# Mutational analysis of a minibinder against nucleoside 2-deoxyribosyltransferase

The target is nucleoside 2-deoxyribosyltransferase from Bacteria candidate phyla.

Target sequence: MPTIAICSSADFYEQVNEIADQLTELGYTPIVPHTAKVMKESGDYEVSHYKTWFDNADNYNKKAELMTKHFKEIEKSDSILVVNEAKHGIPNYIGPNVLMEMAIAFYLGKPIYILNELPENSAFEEELKGFMPTVLGGQLEAIQ

Starting binder sequence: SEERSRRSRVFLAIAQLMVQFLVEELAELSGDPGKLTDEQKQALRAHFKVLEQFMKDHGFPDEDIDEFVQSMENLL

Predicted starting complex, target first:
Amino acid sequence: MPTIAICSSADFYEQVNEIADQLTELGYTPIVPHTAKVMKESGDYEVSHYKTWFDNADNYNKKAELMTKHFKEIEKSDSILVVNEAKHGIPNYIGPNVLMEMAIAFYLGKPIYILNELPENSAFEEELKGFMPTVLGGQLEAIQ
Amino acid sequence: SEERSRRSRVFLAIAQLMVQFLVEELAELSGDPGKLTDEQKQALRAHFKVLEQFMKDHGFPDEDIDEFVQSMENLL
Repeated sequence: MPTIAICSSADFYEQVNEIADQLTELGYTPIVPHTAKVMKESGDYEVSHYKTWFDNADNYNKKAELMTKHFKEIEKSDSILVVNEAKHGIPNYIGPNVLMEMAIAFYLGKPIYILNELPENSAFEEELKGFMPTVLGGQLEAIQ
Repeated sequence: SEERSRRSRVFLAIAQLMVQFLVEELAELSGDPGKLTDEQKQALRAHFKVLEQFMKDHGFPDEDIDEFVQSMENLL
């Protein structure tokens, strides 16, 4: 079963968990971000309840550990899927963490799928286009 | 190869942008623009180490890794 690492802002993790179920039904093995799994198990999708790492250095070191874990998950996957929904009125949002994960996939030569259109007027527009992602138009069935 | 060299340059550019974003975000939280606490600096160095290790594991030239590390320390 092809493995797909999902990359997303935490703001979209409820959708990410739904998308993971849909990918499984389509015959893929999704790798879901750690915190998205925690949110699903707890039933609590309030992002501020999980973003305590700004409060002290110990939480920030835990973020670095999770980043390392996710980088290794991307390395082992066949492809990545970027989930880019609207955040605070910005459509197709991609933050710097997801941008870095796309750069890793690009460096490793792994296919990059993006659920929605590339964000317009992004400070990272040139880089995003350079990654040559496959735009799915909201349709997971377009993944090959 | 030319393609691998291009991918490495893209990776380094994005890594620098991500770290710059984190530095700016943490400096705003400190309440003193442009200033990071010693604890925030240590946390950022842990992040630099993750990126540095990725580059070492994937055969980036030592010169590029050293330049990245120096750039990141200059932000602190």

All structures and binding effects described here are predicted by computation, not measured in a laboratory.

## 1. Variant Q53R

The model estimates that Q53R leaves binding about unchanged. Q53, in binder helix 2, has no stable target contact. Arginine brings a positive charge near the target's K72, but any repulsion appears minor. The starting design remains the current lead.

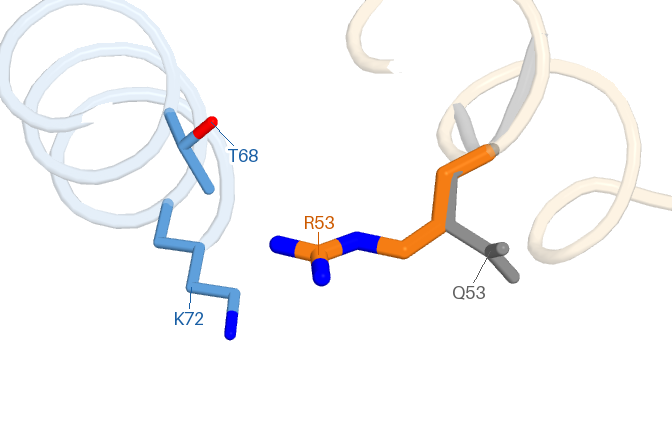
Q53R beside target T68 and K72, with the old side chain in gray, the new one in orange and target residues in blue. Throughout, dashed lines are the polar contacts of just the one model drawn; the text goes by what most predictions agree on, which may be fewer bonds.

## 2. Variant H58A

Should H58A be adopted, the predicted hold on the target is far weaker. H58, in binder helix 2, hydrogen-bonds to target E75, and both packs against target Y107 and forms a backbone hydrogen bond with it. The variant has no reliable docked structure, probably because alanine replaces neither the ring's packing nor its polar interaction. H58 is retained.

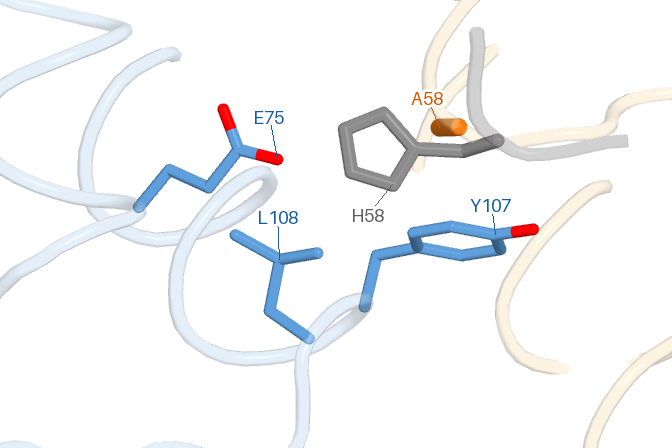
H58A with target E75, Y107 and L108.

## 3. Variant F11G, E25L, A43D

For F11G, E25L and A43D together, the computed verdict is a large loss, and the variant is discarded. In the current lead, binder F11 packs against target M100 and I104, E25 grazes target F54, and A43 contacts target Y60. The variant cannot be placed with confidence. Glycine removes a hydrophobic side chain and tends to destabilize helices, making F11G a plausible but unisolated cause.

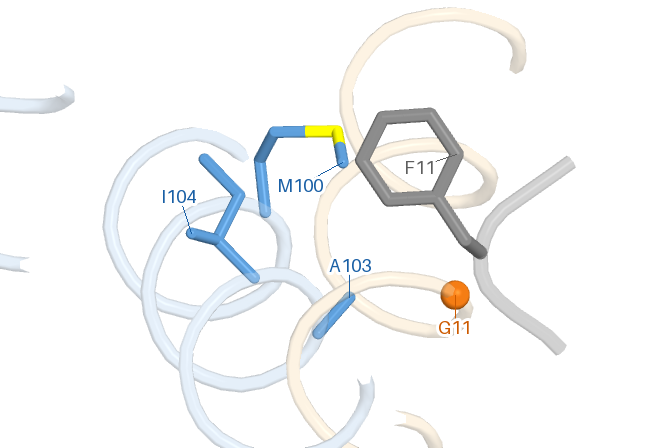
F11G, laid onto the earlier design's pose, with target M100, A103 and I104.

## 4. Variant L17V, M18A

When L17V and M18A are introduced, predicted binding improves, and the variant becomes the current lead. Both shorten side chains in binder helix 1. V17 keeps the contact with target F124, while position 18 shifts from target P96 and M100 to L99 and M100.

Binder L22 and E25 now reach target P96, and F11 reaches target A103, although R7 loses its hydrogen bond to the backbone of target F106. Reduced bulk may let the helix seat more closely, but the two contributions cannot be separated.

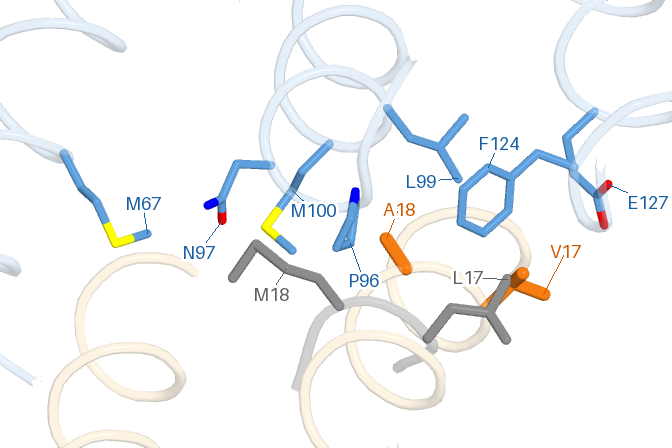
L17V and M18A with target residues including P96, L99, M100 and F124.

## 5. Variant F11D, F54N

The model estimates that F11D with F54N sharply diminishes binding. Binder F11 packs against target A103, I104 and Y107, and binder F54 against target I104, Y107 and L108. No dependable pose emerges, consistent with small polar side chains being poorly suited to this largely nonpolar patch. Both phenylalanines stay.

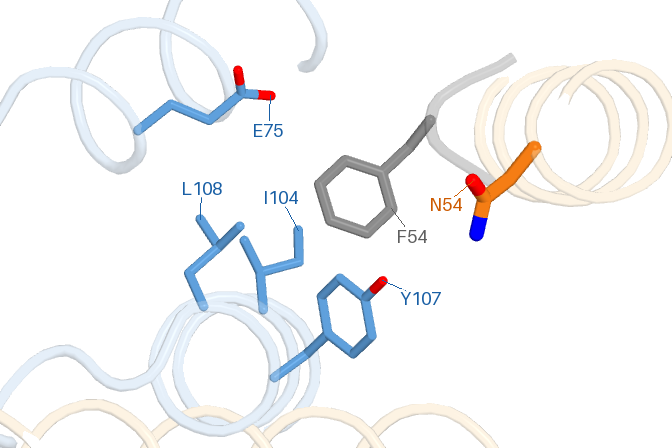
F54N, laid onto the earlier design's pose, with target E75, I104, Y107 and L108.

## 6. Variant L26I, F54I

Should L26I and F54I be adopted, the target is predicted to be held much more weakly, so neither is kept. Binder position 26 retains target F54 but loses W53. Binder position 54 exchanges target I104, Y107 and L108 for F71, which binder L51 no longer contacts. Both mutations preserve hydrophobicity, suggesting that shape and reach also matter.

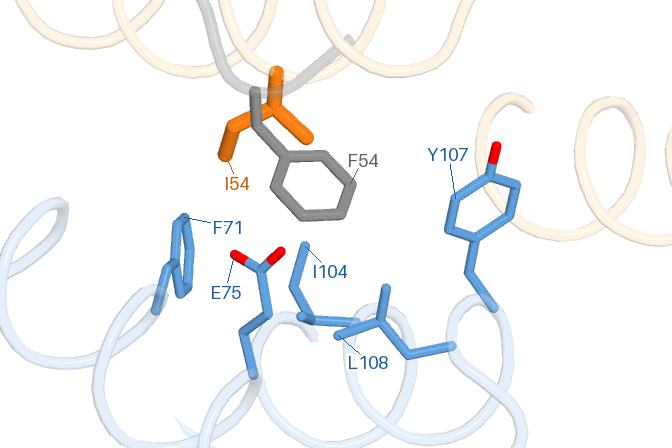
F54I with target F71, E75, I104, Y107 and L108.

## 7. Variant A18I, H47F, F54Y

For A18I, H47F and F54Y, the predicted verdict is a large loss, and the current lead stands. Binder A18 contacts target L99 and M100, H47 contacts target M67 and M100, and F54 covers target I104, Y107 and L108. All three side chains grow, and no credible complex results. Crowding is a possible explanation, though its source is unresolved.

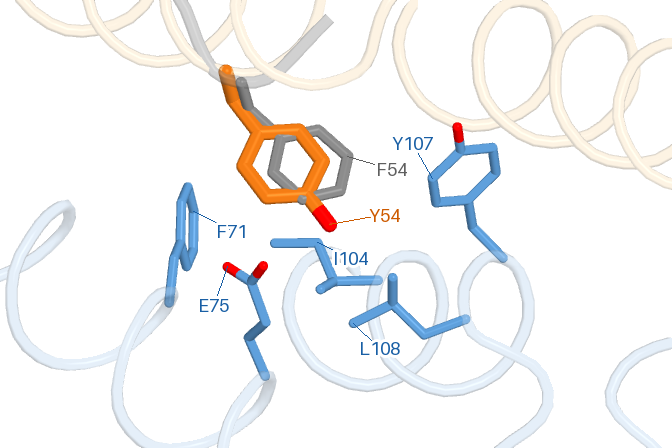
F54Y with target F71, E75, I104, Y107 and L108.

## 8. Variant R7F

When R7F is introduced, predicted binding weakens severely. R7, in binder helix 1, lies against target F106 and Y107, and the variant has no well-defined pose. Arginine's flexible chain may fit along these rings while keeping its charge solvated, which a rigid phenyl group cannot mimic. R7 is retained.

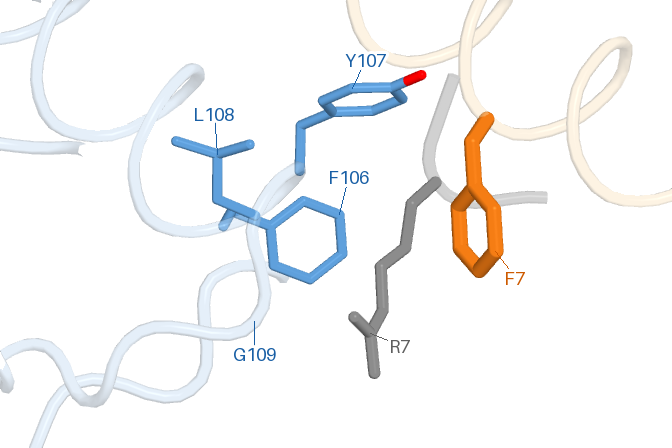
R7F with target F106, Y107, L108 and G109.

## 9. Variant S8V, F21D

The model estimates that S8V with F21D greatly diminishes binding, and the pair is dropped. Binder position 8 only grazes target Y107 with either side chain, and D21 contacts target P96 and F124 as F21 does. Binder A18 gains target P96, while F11 loses target Y107. These modest shifts do not explain so large a loss.

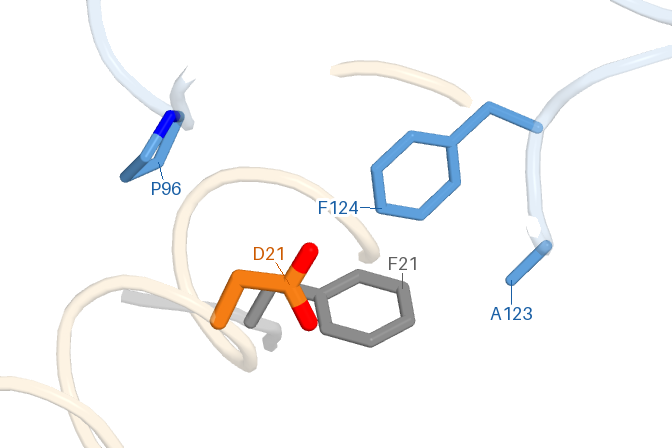
F21D with target P96, A123 and F124.

## 10. Variant A15M

Should A15M be adopted, the computed hold on the target is tighter. A15, in binder helix 1, has no stable contact in the current lead, whereas methionine reaches target M100 and I104. Its long, flexible side chain probably fills unused hydrophobic space. Binder H47 also gains target W53 and K63, while L51 loses target M100. This variant becomes the current lead.

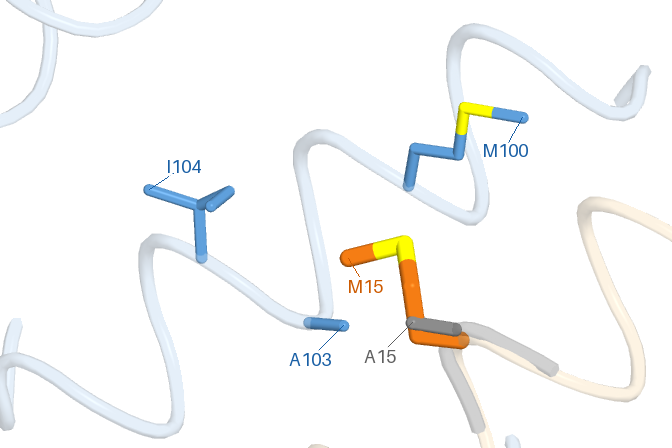
A15M with target M100, A103 and I104.

## 11. Variant F21Y, H58L

For F21Y with H58L, the computed verdict is a loss, and neither is carried forward. Binder Y21 keeps target P96 and F124 but loses G95. L58 packs against target Y107, as histidine does. Binder F54, however, trades target Y107 and L108 for F71, a displacement that may outweigh the new contact between binder L29 and target F54.

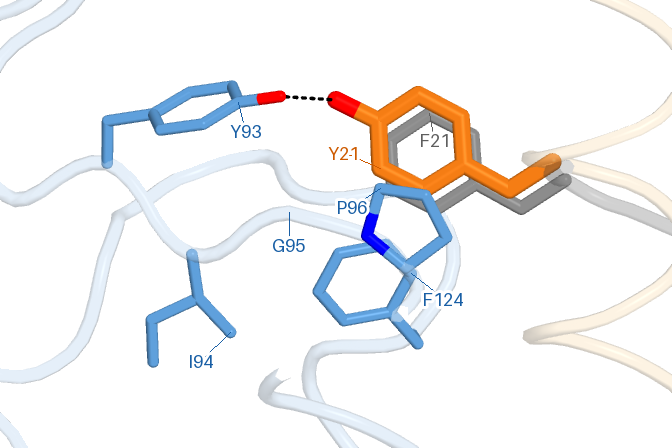
F21Y with target Y93, I94, G95, P96 and F124.

## 12. Variant I14T, A43G, H47Q

When I14T, A43G and H47Q are introduced, predicted binding improves, giving a new current lead. Binder T14 keeps isoleucine's contacts with target L99, A103, E127 and F131, and its hydroxyl may suit this partly polar site. G43 loses target W53 and only brushes Y60, while Q47 keeps target K63 and M67 but loses W53.

Elsewhere, binder H58 regains its hydrogen bond to target E75, F54 packs against that same glutamate, and A18 reaches target P96. Binder E25 loses a hydrogen bond to target Y93, and F21 and Q42 lose target G95 and Y60, respectively. The gain may reflect better overall seating and cannot be assigned to one mutation.

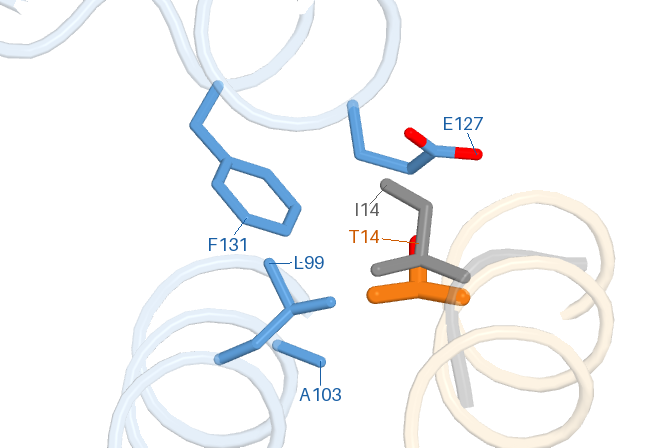
I14T with target L99, A103, E127 and F131.

## 13. Variant S8V, F21D, A46K

The model estimates that S8V, F21D and A46K together barely alter binding, so none is kept. Binder V8 remains marginal to target Y107, D21 keeps target P96 and F124 but loses A123, and R7 loses target F106. Binder A46 only skims target N61 and A64, whereas K46 packs against target Y60 and N61 and hydrogen-bonds to N61. The pair that is so costly in variant 9 is tolerated here, possibly because of K46 or the changed lead.

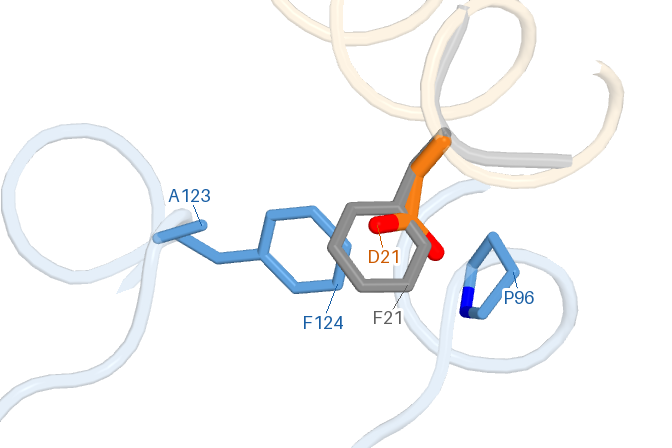
F21D with target P96, A123 and F124.

## 14. Variant D57E

Should D57E be adopted, the target is expected to be held about equally tightly. D57, in binder helix 2, has no stable contact. The longer glutamate approaches the like-charged target E75, and binder E39 loses target Y60, neither at an evident cost. The current lead stands.

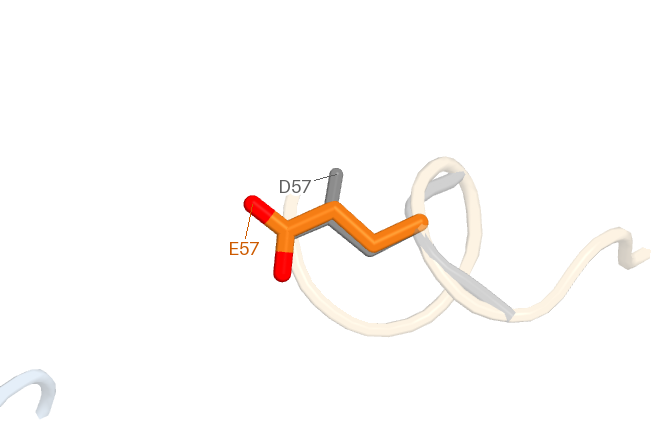
D57E, with no target residue close enough to be drawn.

## 15. Variant S8V, K35R, E63K

For S8V, K35R and E63K, the predicted verdict is neutral, and the current lead is unchanged. Binder position 8 still just grazes target Y107, and R7 loses target F106. Binder positions 35, in a loop, and 63, in helix 3, make no lasting contact before or after, which probably explains why even a charge reversal is tolerated.

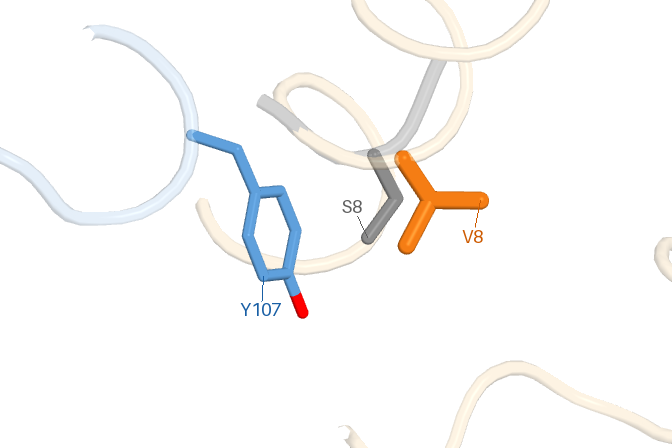
S8V with target Y107.

## 16. Variant E67D

When E67D is introduced, predicted binding is essentially unchanged. Neither acidic side chain engages the target from this position in binder helix 3, so shortening it has little to disturb. E67 stays.

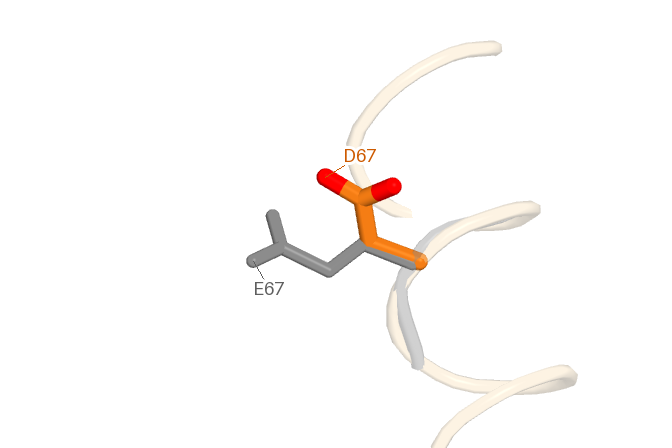
E67D, with no target residue close enough to be drawn.

## 17. Variant Q16R, A46K

The model estimates that Q16R with A46K has little effect on binding, and both are set aside. Binder position 16 has no stable contact in either form. K46 again packs against target Y60 and N61 and hydrogen-bonds to N61, while binder E39 loses target Y60. The new bond may merely replace bonds to water.

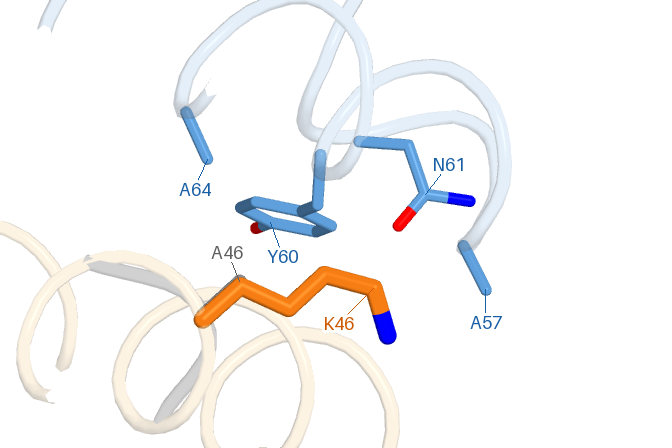
A46K with target A57, Y60, N61 and A64.

## 18. Variant E39A

Should E39A be adopted, the predicted hold on the target is about the same. In binder helix 2, E39's packing against target Y60 gives way to a backbone hydrogen bond with that residue. Binder Q40 gains target F54 and Q42 gains target Y60, perhaps compensating for the lost side chain. The current lead is retained.

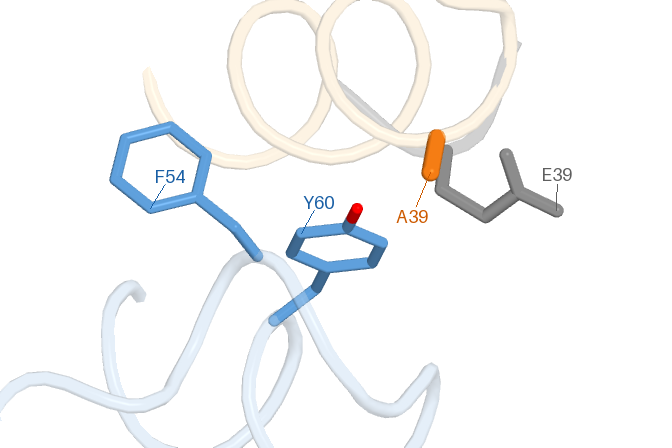
E39A with target F54 and Y60.

## 19. Variant F21D

For F21D alone, the computed verdict is neutral, so F21 stays. Aspartate in binder helix 1 keeps target P96 and F124 and loses A123. The ring thus appears dispensable in this background even without K46, although the contacts leave the contrast with variant 9 unexplained.

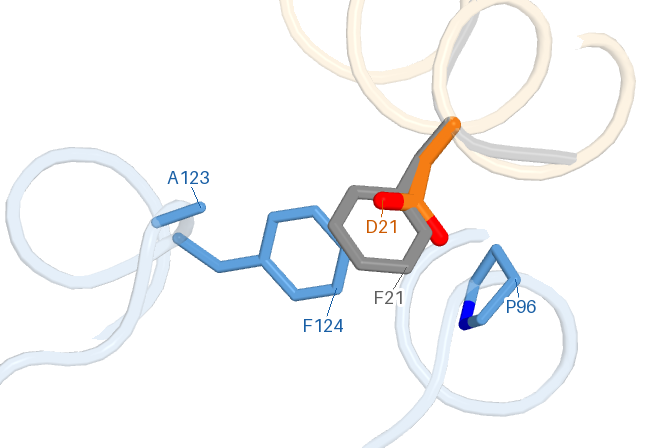
F21D with target P96, A123 and F124.

## Final design and target preferences

The best design is variant 12, which carries I14T, A15M, L17V, M18A, A43G and H47Q. It has a confidently modelled interface and is predicted to bind far better than the starting design.

Final binder sequence: SEERSRRSRVFLATMQVAVQFLVEELAELSGDPGKLTDEQKQGLRAQFKVLEQFMKDHGFPDEDIDEFVQSMENLL

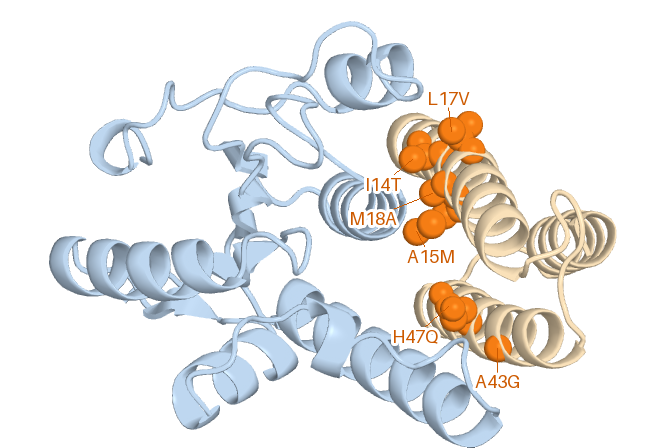
The final complex, with the target in pale blue, the binder in pale orange and side chains that differ from the start as orange spheres.

The predictions favor hydrophobic coverage of target M100, A103, I104, Y107 and L108 by binder F11, M15 and F54. Methionine at 15 is the only individually demonstrated gain, and every variant replacing F11 or F54 fares far worse, though always alongside other mutations. Around target Y107, the predictions favor binder R7, which also contacts target F106, and H58, which also hydrogen-bonds to target E75. Binder V50 and L51, never varied, add nonpolar contacts with target M67 and F71.

Smaller side chains are favored as sets: binder V17 with A18, near target P96, L99 and F124, and T14 with G43 and Q47. Binder position 21 is tolerant only in some backgrounds, while added contacts at 46 and mutations away from the interface bring no predicted benefit. The changes to avoid are phenylalanine at binder position 7, alanine at 58, replacement of the phenylalanines at 11 and 54, and simultaneous enlargement of 18, 47 and 54.